Biochemist: A lone tyrosine sits beside the hydrophobic residues of this site on the protein export chaperone SecB. What suits a minibinder here?

The target is: MEEVYKSDFRLDNYLIKESSLKIKGEIGKDNTLSISINPSGIKRKDKFTLTIELEVKDKEGLFHAKLIIDAYFLFRESIPMERLGAFFTMNAPAIIFPYIRGYISMLTSLSGCGTVLLPTLNLTDLGKELAQNIKEVKE

The starting binder is: NAVVLGAGNYERKAGDGEENAEPVGEEMAKSVLLINLAPYALDDAETLEELFEALMAWAEERGLEIEEMSEAELREAVREFLRERRQ

Structure prediction before any mutation:
Amino acid sequence: MEEVYKSDFRLDNYLIKESSLKIKGEIGKDNTLSISINPSGIKRKDKFTLTIELEVKDKEGLFHAKLIIDAYFLFRESIPMERLGAFFTMNAPAIIFPYIRGYISMLTSLSGCGTVLLPTLNLTDLGKELAQNIKEVKE
Amino acid sequence: NAVVLGAGNYERKAGDGEENAEPVGEEMAKSVLLINLAPYALDDAETLEELFEALMAWAEERGLEIEEMSEAELREAVREFLRERRQ
């Protein structure tokens, strides 16, 4: 018996490829943190891998957090490319971002340096940047 | 709240980790709604954009001013939208 439909686009799994936190000194609440996020993607047959590279650091070199995460998505190959584009550039980042936010919050909270909570980032801008960084690999 | 410095670059104060009651603003409200809707787009074989548009129509019908809502209020709006949609 074959089910009529399964999810057209879904998160299968994810992997934290890199996680680091370096603290050289105390950071005051008024210190400015710079947040840099860089998305990229690889489409392979019925799989899409979203890679997000995140850095959070202060201007004085006292605090540096870095995270690289791969999120593995599955989709049906019959889906029109126009619709797949929306899944890759909008659905995928929106799905994984709360995991990134939660991870940074947990990492900093458990490290005794005070909690750093990532703000909600502009997902439309992130999606536009991601769209420029998607590659298709045949294998 | 963060200050946007360009694509993929933001600044904020280290102590700004607590949720506040300030409106997130027109530009950022969409991102907040998308993040909170995303878990439900996976289950319904629906693009996140399609689900977002449905929410915006629902909000307009109820007279909700999305741009004037805080992040917590936006999360609650998503919960209510989804609850009503299941009926």
């Amino acid at each position: 018996m074959e089910e009529v439909y399964k999810s057209d686009f879904r998160l299968d799994n994810y992997l934290i490829k890199e996680s680091s936190l370096k603290i050289k000194g105390e950071i005051g609440k008024d210190n400015t943190l710079s947040i840099s996020i860089n998305p990229s993607g690889i489409k392979r047959k019925d799989k899409f891998t979203l890679t997000i590279e995140l850095e959070v650091k202060d201007k004085e070199g006292l605090f540096h957090a870095k995270l690289i995460i791969d999120a593995y998505f599955l989709f049906r190959e019959s889906i029109p490319m126009e619709r797949l584009g929306a899944f890759f550039t909008m659905n995928a980042p929106a799905i994984i971002f709360p995991y990134i936010r939660g991870y940074i919050s947990m990492l900093t909270s458990l490290s005794g340096c005070g909690t750093v909570l990532l703000p909600t980032l502009n997902l439309t801008d992130l999606g536009k940047e991601l769209a420029q960084n998607i590659k298709e690999v045949k294998e | 709240n963060a200050v946007v410095l360009g694509a993929g670059n933001y600044e904020r104060k280290a102590g700004d980790g607590e949720e506040n009651a300030e409106p997130v603003g027109e530009e950022m409200a969409k991102s907040v709604l998308l993040i909170n809707l995303a878990p439900y787009a996976l289950d319904d074989a629906e693009t996140l954009e399609e689900l977002f548009e449905a929410l915006m129509a629902w909000a307009e019908e109820r007279g909700l001013e999305i741009e004037e809502m805080s992040e917590a209020e936006l999360r609650e709006a998503v919960r209510e939208f989804l609850r009503e949609r299941r009926q």

Structural biologist: Every structure and outcome we discuss is computed, with nothing measured. Each design is compared with its parent, the best so far. Replacements are in the binder, and their contact partners are the target's.

Biochemist: Take S31E/L34Y/E46W. Ser31 hydrogen-bonds to the Leu121 and Leu123 backbone, Leu34 rests against Leu123, and Glu46 grazes Arg83 and Phe87.

Structural biologist: It ranks far worse, with no reliable placement. Glutamate may suit that backbone poorly, being larger than serine and unable to donate its hydrogen bonds.

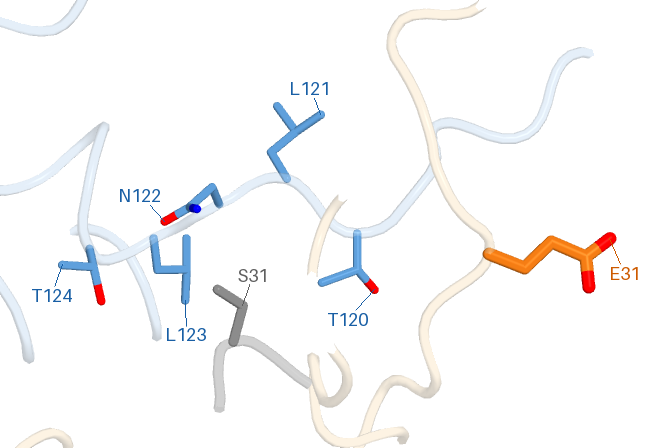
S31E overlaid on the parent's pose, old side chain gray and new orange, with target Thr120 through Thr124 blue. These views use one predicted model apiece and draw its polar contacts as dashes; the discussion ignores those that don't recur across predictions.

Biochemist: And S31N/I35T/A45G? Ile35 lies against Phe97, Pro98, Thr120 and Leu123; Ala45 skims Asp8 and Arg83.

Structural biologist: Predicted affinity decreases. The binder shifts, Asn31 bonds to Asn122, Leu123 and Thr124, and Thr35 hardly reaches the target. Lost hydrophobic packing probably contributes.

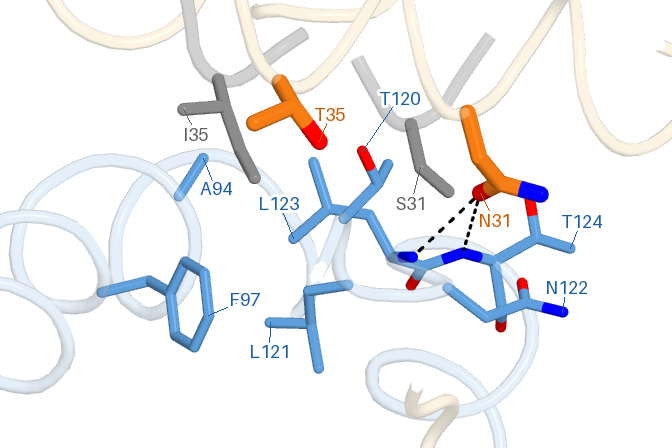
S31N/I35T near target Phe97, Asn122 and Leu123.

Biochemist: What about N9K/D43N/T47E? Asn9 brushes target Ile35 and Ser36, Asp43 has no lasting partner, and Thr47 touches Phe87.

Structural biologist: This ranks far better and becomes the parent. Loop residue Asn43 pairs backbones with Leu11 and hydrogen-bonds to Tyr99, while Lys9 and Glu47 make little contact. Anchoring the loop plausibly helps, though no replacement is isolated.

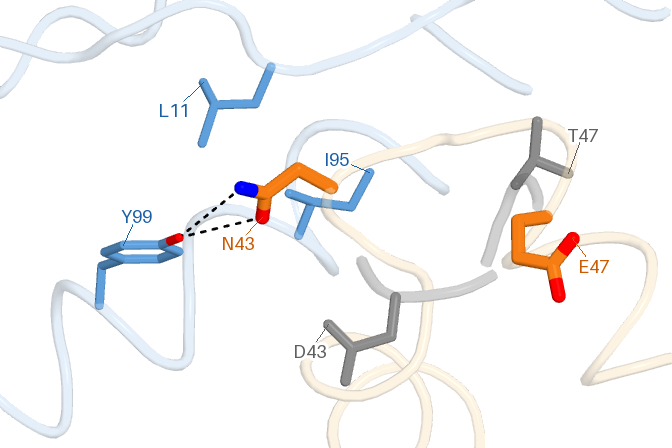
D43N/T47E, with the old binder overlaid on the new pose, and target Leu11, Ile95 and Tyr99.

Biochemist: Y10W/A38V/E71L? Tyr10 meets target Ile35 and Leu121 and bonds to Asn122's backbone. Ala38 grazes Ala94, Ile95 and Pro98; Glu71 bonds to Thr120.

Structural biologist: That is predicted to be very damaging. Val38 packs more closely, but the bonds from positions 10 and 71 to Asn122 and Thr120 disappear. Extra hydrophobic contact apparently cannot compensate.

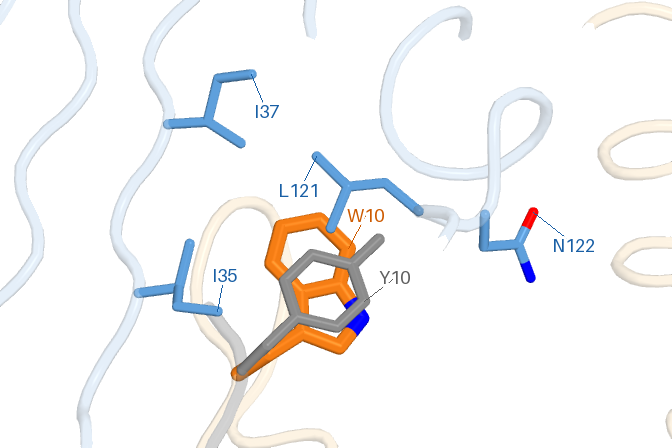
Y10W beside target Ile35, Leu121 and Asn122.

Biochemist: Consider R12L/K13R/E27F/A38I. Arg12 pairs with Leu33, touches target Ile35 and Pro119, and bonds to Leu117's backbone. Lys13 meets Asp30; Glu27 meets Asn122 and Thr124.

Structural biologist: It ranks far worse and finds no convincing pose. Crowding at binder position 38 is one possible cause.

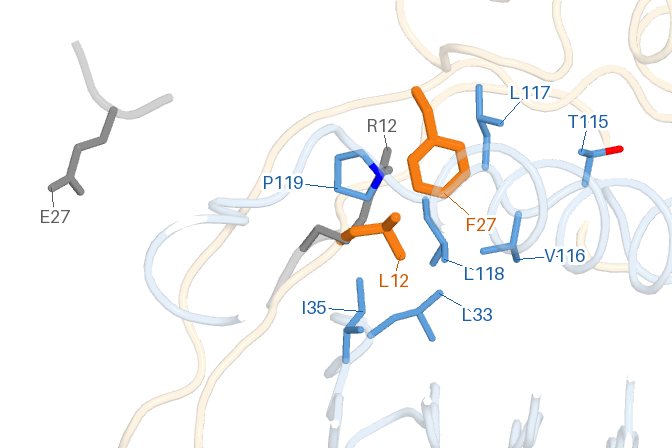
R12L/E27F with target Leu33, Ile35, Leu117 and Pro119.

Biochemist: E11H/E27N/S31H/L34V? Glu11 forms a salt bridge with Lys59, while Ser31 and Leu34 contact Leu123.

Structural biologist: Predicted affinity decreases sharply, and the placement is uncertain. Histidine may be too bulky for serine's spot.

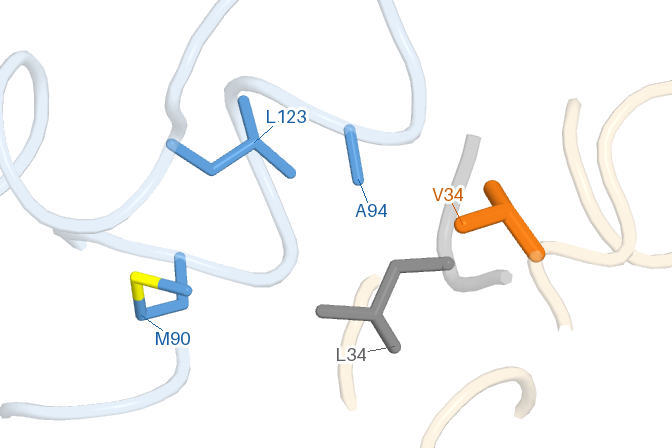
L34V overlaid on the parent's pose near target Met90, Ala94 and Leu123.

Biochemist: How about K9N/R12I/E27D/E46D? In this parent, Glu46 forms a salt bridge with Arg83.

Structural biologist: The set is predicted to be tolerated, ranking about level, so the parent stays. Asp46 keeps the bridge, and Ile12 keeps the pairing with Leu33. That backbone pairing probably matters more than arginine's charge.

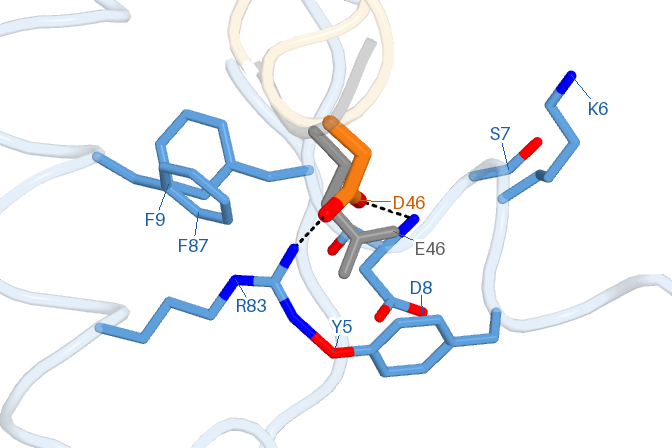
E46D among target Asp8, Arg83 and Phe87.

Biochemist: V32H/N43M/E71Q? Val32 and Glu71 both contact Thr120, and Asn43 holds Leu11 and Tyr99.

Structural biologist: These are expected to hurt badly. His32 gains a bond to Thr120, but Gln71 loses its own, and Met43 keeps Leu11 without bonding to Tyr99. Either polar loss could matter.

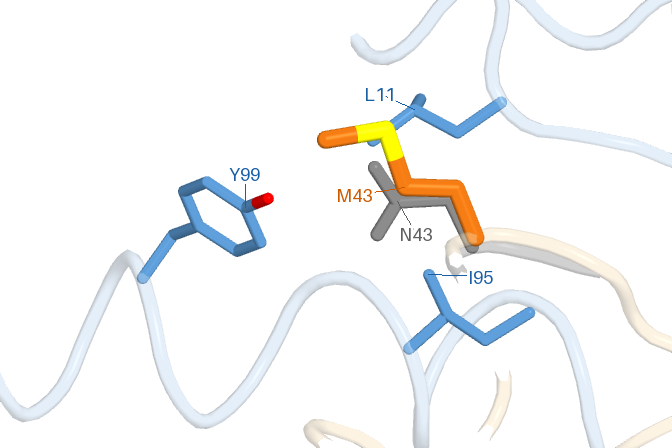
N43M beside target Leu11, Ile95 and Tyr99.

Biochemist: And A7P/R12Q/I35L/L42H? Ala7 skims Glu129, Arg12 pairs with Leu33, binder Ile35 touches Phe97 and Leu123, and Leu42 lacks a stable partner.

Structural biologist: The combination is predicted to be advantageous and becomes the parent. Pro7 lies against Asp125 and Glu129, Leu35 adds Ala94 and Thr120, Gln12 preserves the Leu33 and Leu117 bonds, and His42 stays free. Broader packing may explain the gain.

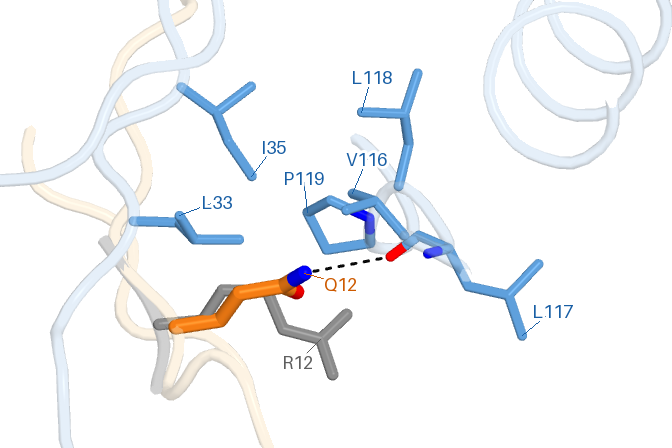
R12Q near target Leu33, Ile35 and Leu117.

Biochemist: S31F/L35K/D44E? Ser31 and Leu35 share Leu123, and Asp44 hydrogen-bonds to Ser7.

Structural biologist: It ranks far worse, without a dependable pose. Likely liabilities are losing serine's hydroxyl and pushing a charge into a hydrophobic patch.

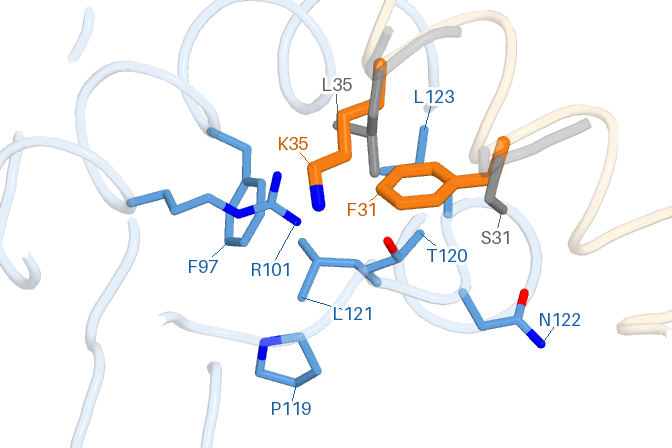
S31F/L35K overlaid on the parent's pose near target Phe97, Arg101 and Leu123.

Biochemist: What of E27K/L35F/N43D/E49W? Glu27 touches Thr124 near Asp125; Glu49 bridges to Arg83 and touches Phe87.

Structural biologist: Predicted affinity decreases. Phe35 still packs and Asp43 retains the hydrogen bonds, but Lys27 loosens from Thr124 and Trp49 forfeits the salt bridge. The altered charges may be responsible.

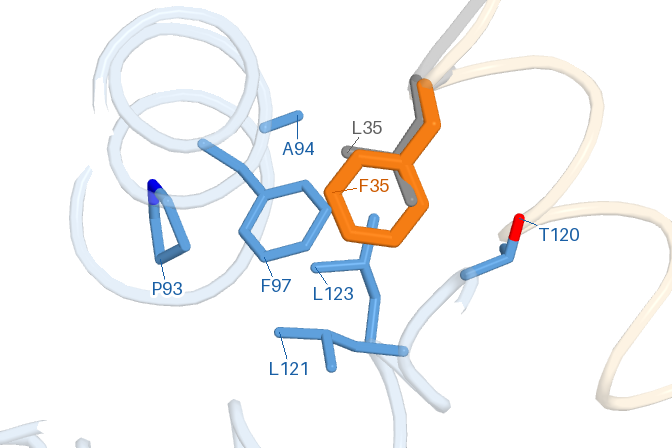
L35F among target Ala94, Phe97, Leu121 and Leu123.

Biochemist: G8S/K9N/N43Y? Gly8 pairs backbones with Ile37, Lys9 now bonds to Ser36, and Asn43 also touches Ile95.

Structural biologist: This design ranks worse. Ser8 adds a bond to Glu129 and Tyr43 still bonds to Leu11 and Tyr99, but the Ser36 bond and Ile95 contact go. Tyrosine may fit the loop less neatly.

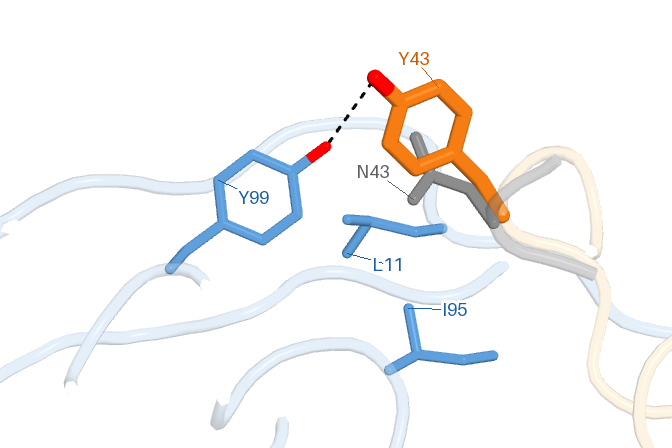
N43Y with target Leu11, Ile95 and Tyr99.

Biochemist: V4Y/L34M/E49Q? Val4 has no regular partner, Leu34 meets Leu123, and Glu49 pairs with Arg83.

Structural biologist: Predicted affinity is essentially unchanged, and the parent stays. Tyr4 reaches Asn122 and Asp125, while Met34 and Gln49 turn to Asn91. These gains perhaps offset the lost salt bridge.

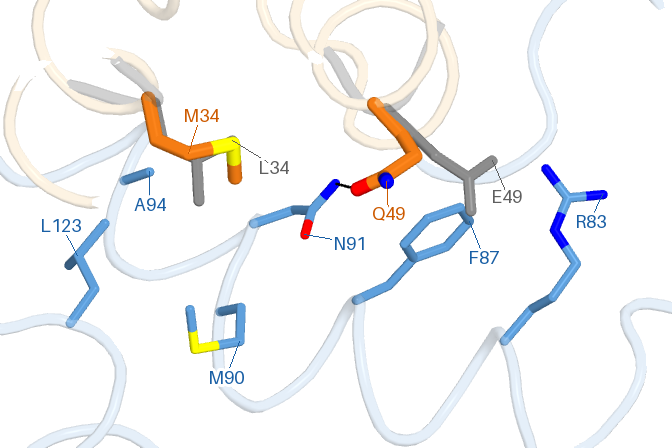
L34M/E49Q near target Arg83, Phe87, Asn91 and Leu123.

Biochemist: Take A2Y/P39L/N43D/A45W. Ala2 touches Pro119, Pro39 touches Pro98, and Ala45 pairs with Phe9 while nestling against Phe87 and Asn91.

Structural biologist: It is predicted to be severely damaging, and no trustworthy pose emerges. Tryptophan plausibly overfills alanine's space, though the other replacements may contribute.

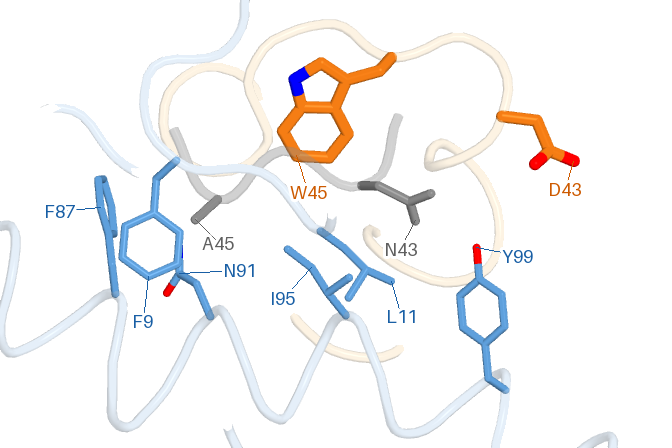
N43D/A45W overlaid on the parent's pose near target Phe9, Leu11, Phe87 and Tyr99.

Biochemist: K9Q/V32S/L35I? Lys9 bonds to Ser36, Val32 now only grazes Thr120, and Leu35 covers the Phe97 patch.

Structural biologist: These are predicted to be tolerated, with no real gain, so the parent remains. Gln9 keeps the Ser36 bond, and binder Ile35 keeps Phe97 and Leu123, which apparently suffices.

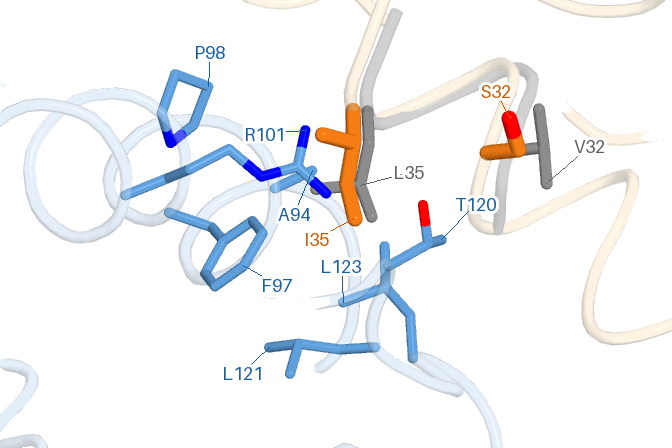
V32S/L35I with target Phe97, Thr120 and Leu123.

Biochemist: Q12G/S31M/A38F? Gln12 and Ser31 bond to target backbone, and Ala38 sits lightly by Ile95.

Structural biologist: The design ranks far worse and cannot be placed reliably. Glycine may loosen the strand, and the larger side chains may keep the helix from seating.

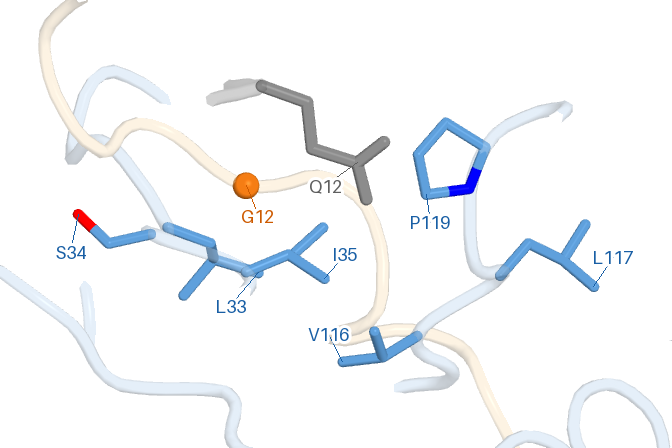
Q12G overlaid on the parent's pose near target Leu33, Ile35 and Leu117.

Biochemist: And A14Q/L35V/P39F? Ala14 pairs with Asn31 and touches Leu33; Leu35 meets Phe97, and Pro39 meets Pro98.

Structural biologist: They are expected to hurt. Gln14 gains contacts around Ile27, but Val35 lacks leucine's reach to Thr120 and Leu123, and Phe39 leaves Pro98. Poorer helix packing seems the likely cost.

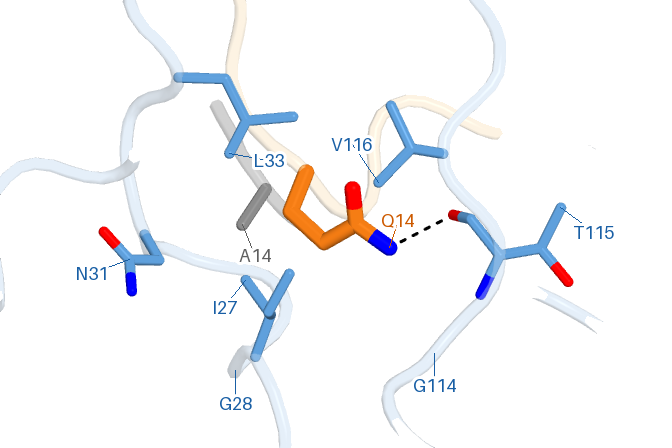
A14Q near target Ile27, Asn31 and Thr115.

Biochemist: Which design is best overall?

Structural biologist: The one carrying A7P/N9K/R12Q/I35L/L42H/D43N/T47E. It ranks far better than the start, with a confidently predicted interface.

Its sequence is: NAVVLGPGKYEQKAGDGEENAEPVGEEMAKSVLLLNLAPYAHNDAEELEELFEALMAWAEERGLEIEEMSEAELREAVREFLRERRQ

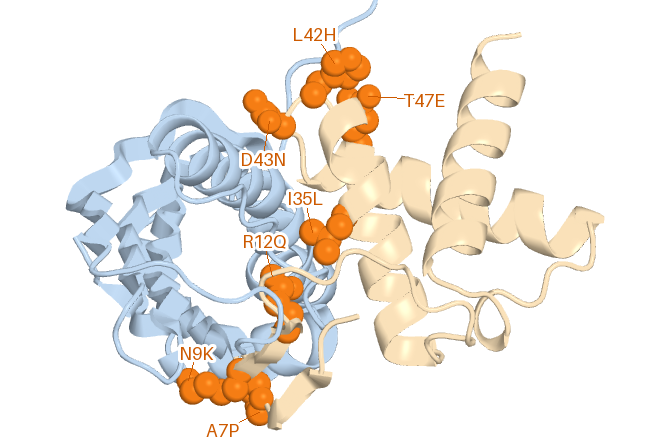
The final complex, target pale blue and binder pale orange, with side chains that differ from the start as orange spheres.

Biochemist: So what does this target want?

Structural biologist: The predictions favor binder residues 8 to 15 pairing backbones along target Lys29 to Ile37, with Tyr10 also bonding to Asn122. Binder position 12 accepts arginine, glutamine or isoleucine.

On the binder's first helix, they favor a small hydrogen-bond donor, Ser31, against the target backbone, leucine or isoleucine at 35 against Phe97 and Leu123, and compact Ala38 and Pro39. Further along, they favor neutral, polar Asn43 by Leu11 and Tyr99, small Ala45 by Phe9, an acidic side chain near Arg83, and Glu71 bonding to Thr120.

They argue against bulk at binder positions 31, 38, 39 and 45, polar side chains at 35, and replacing Asn43 or Glu71. Because the replacements come in groups, each of these preferences remains an inference.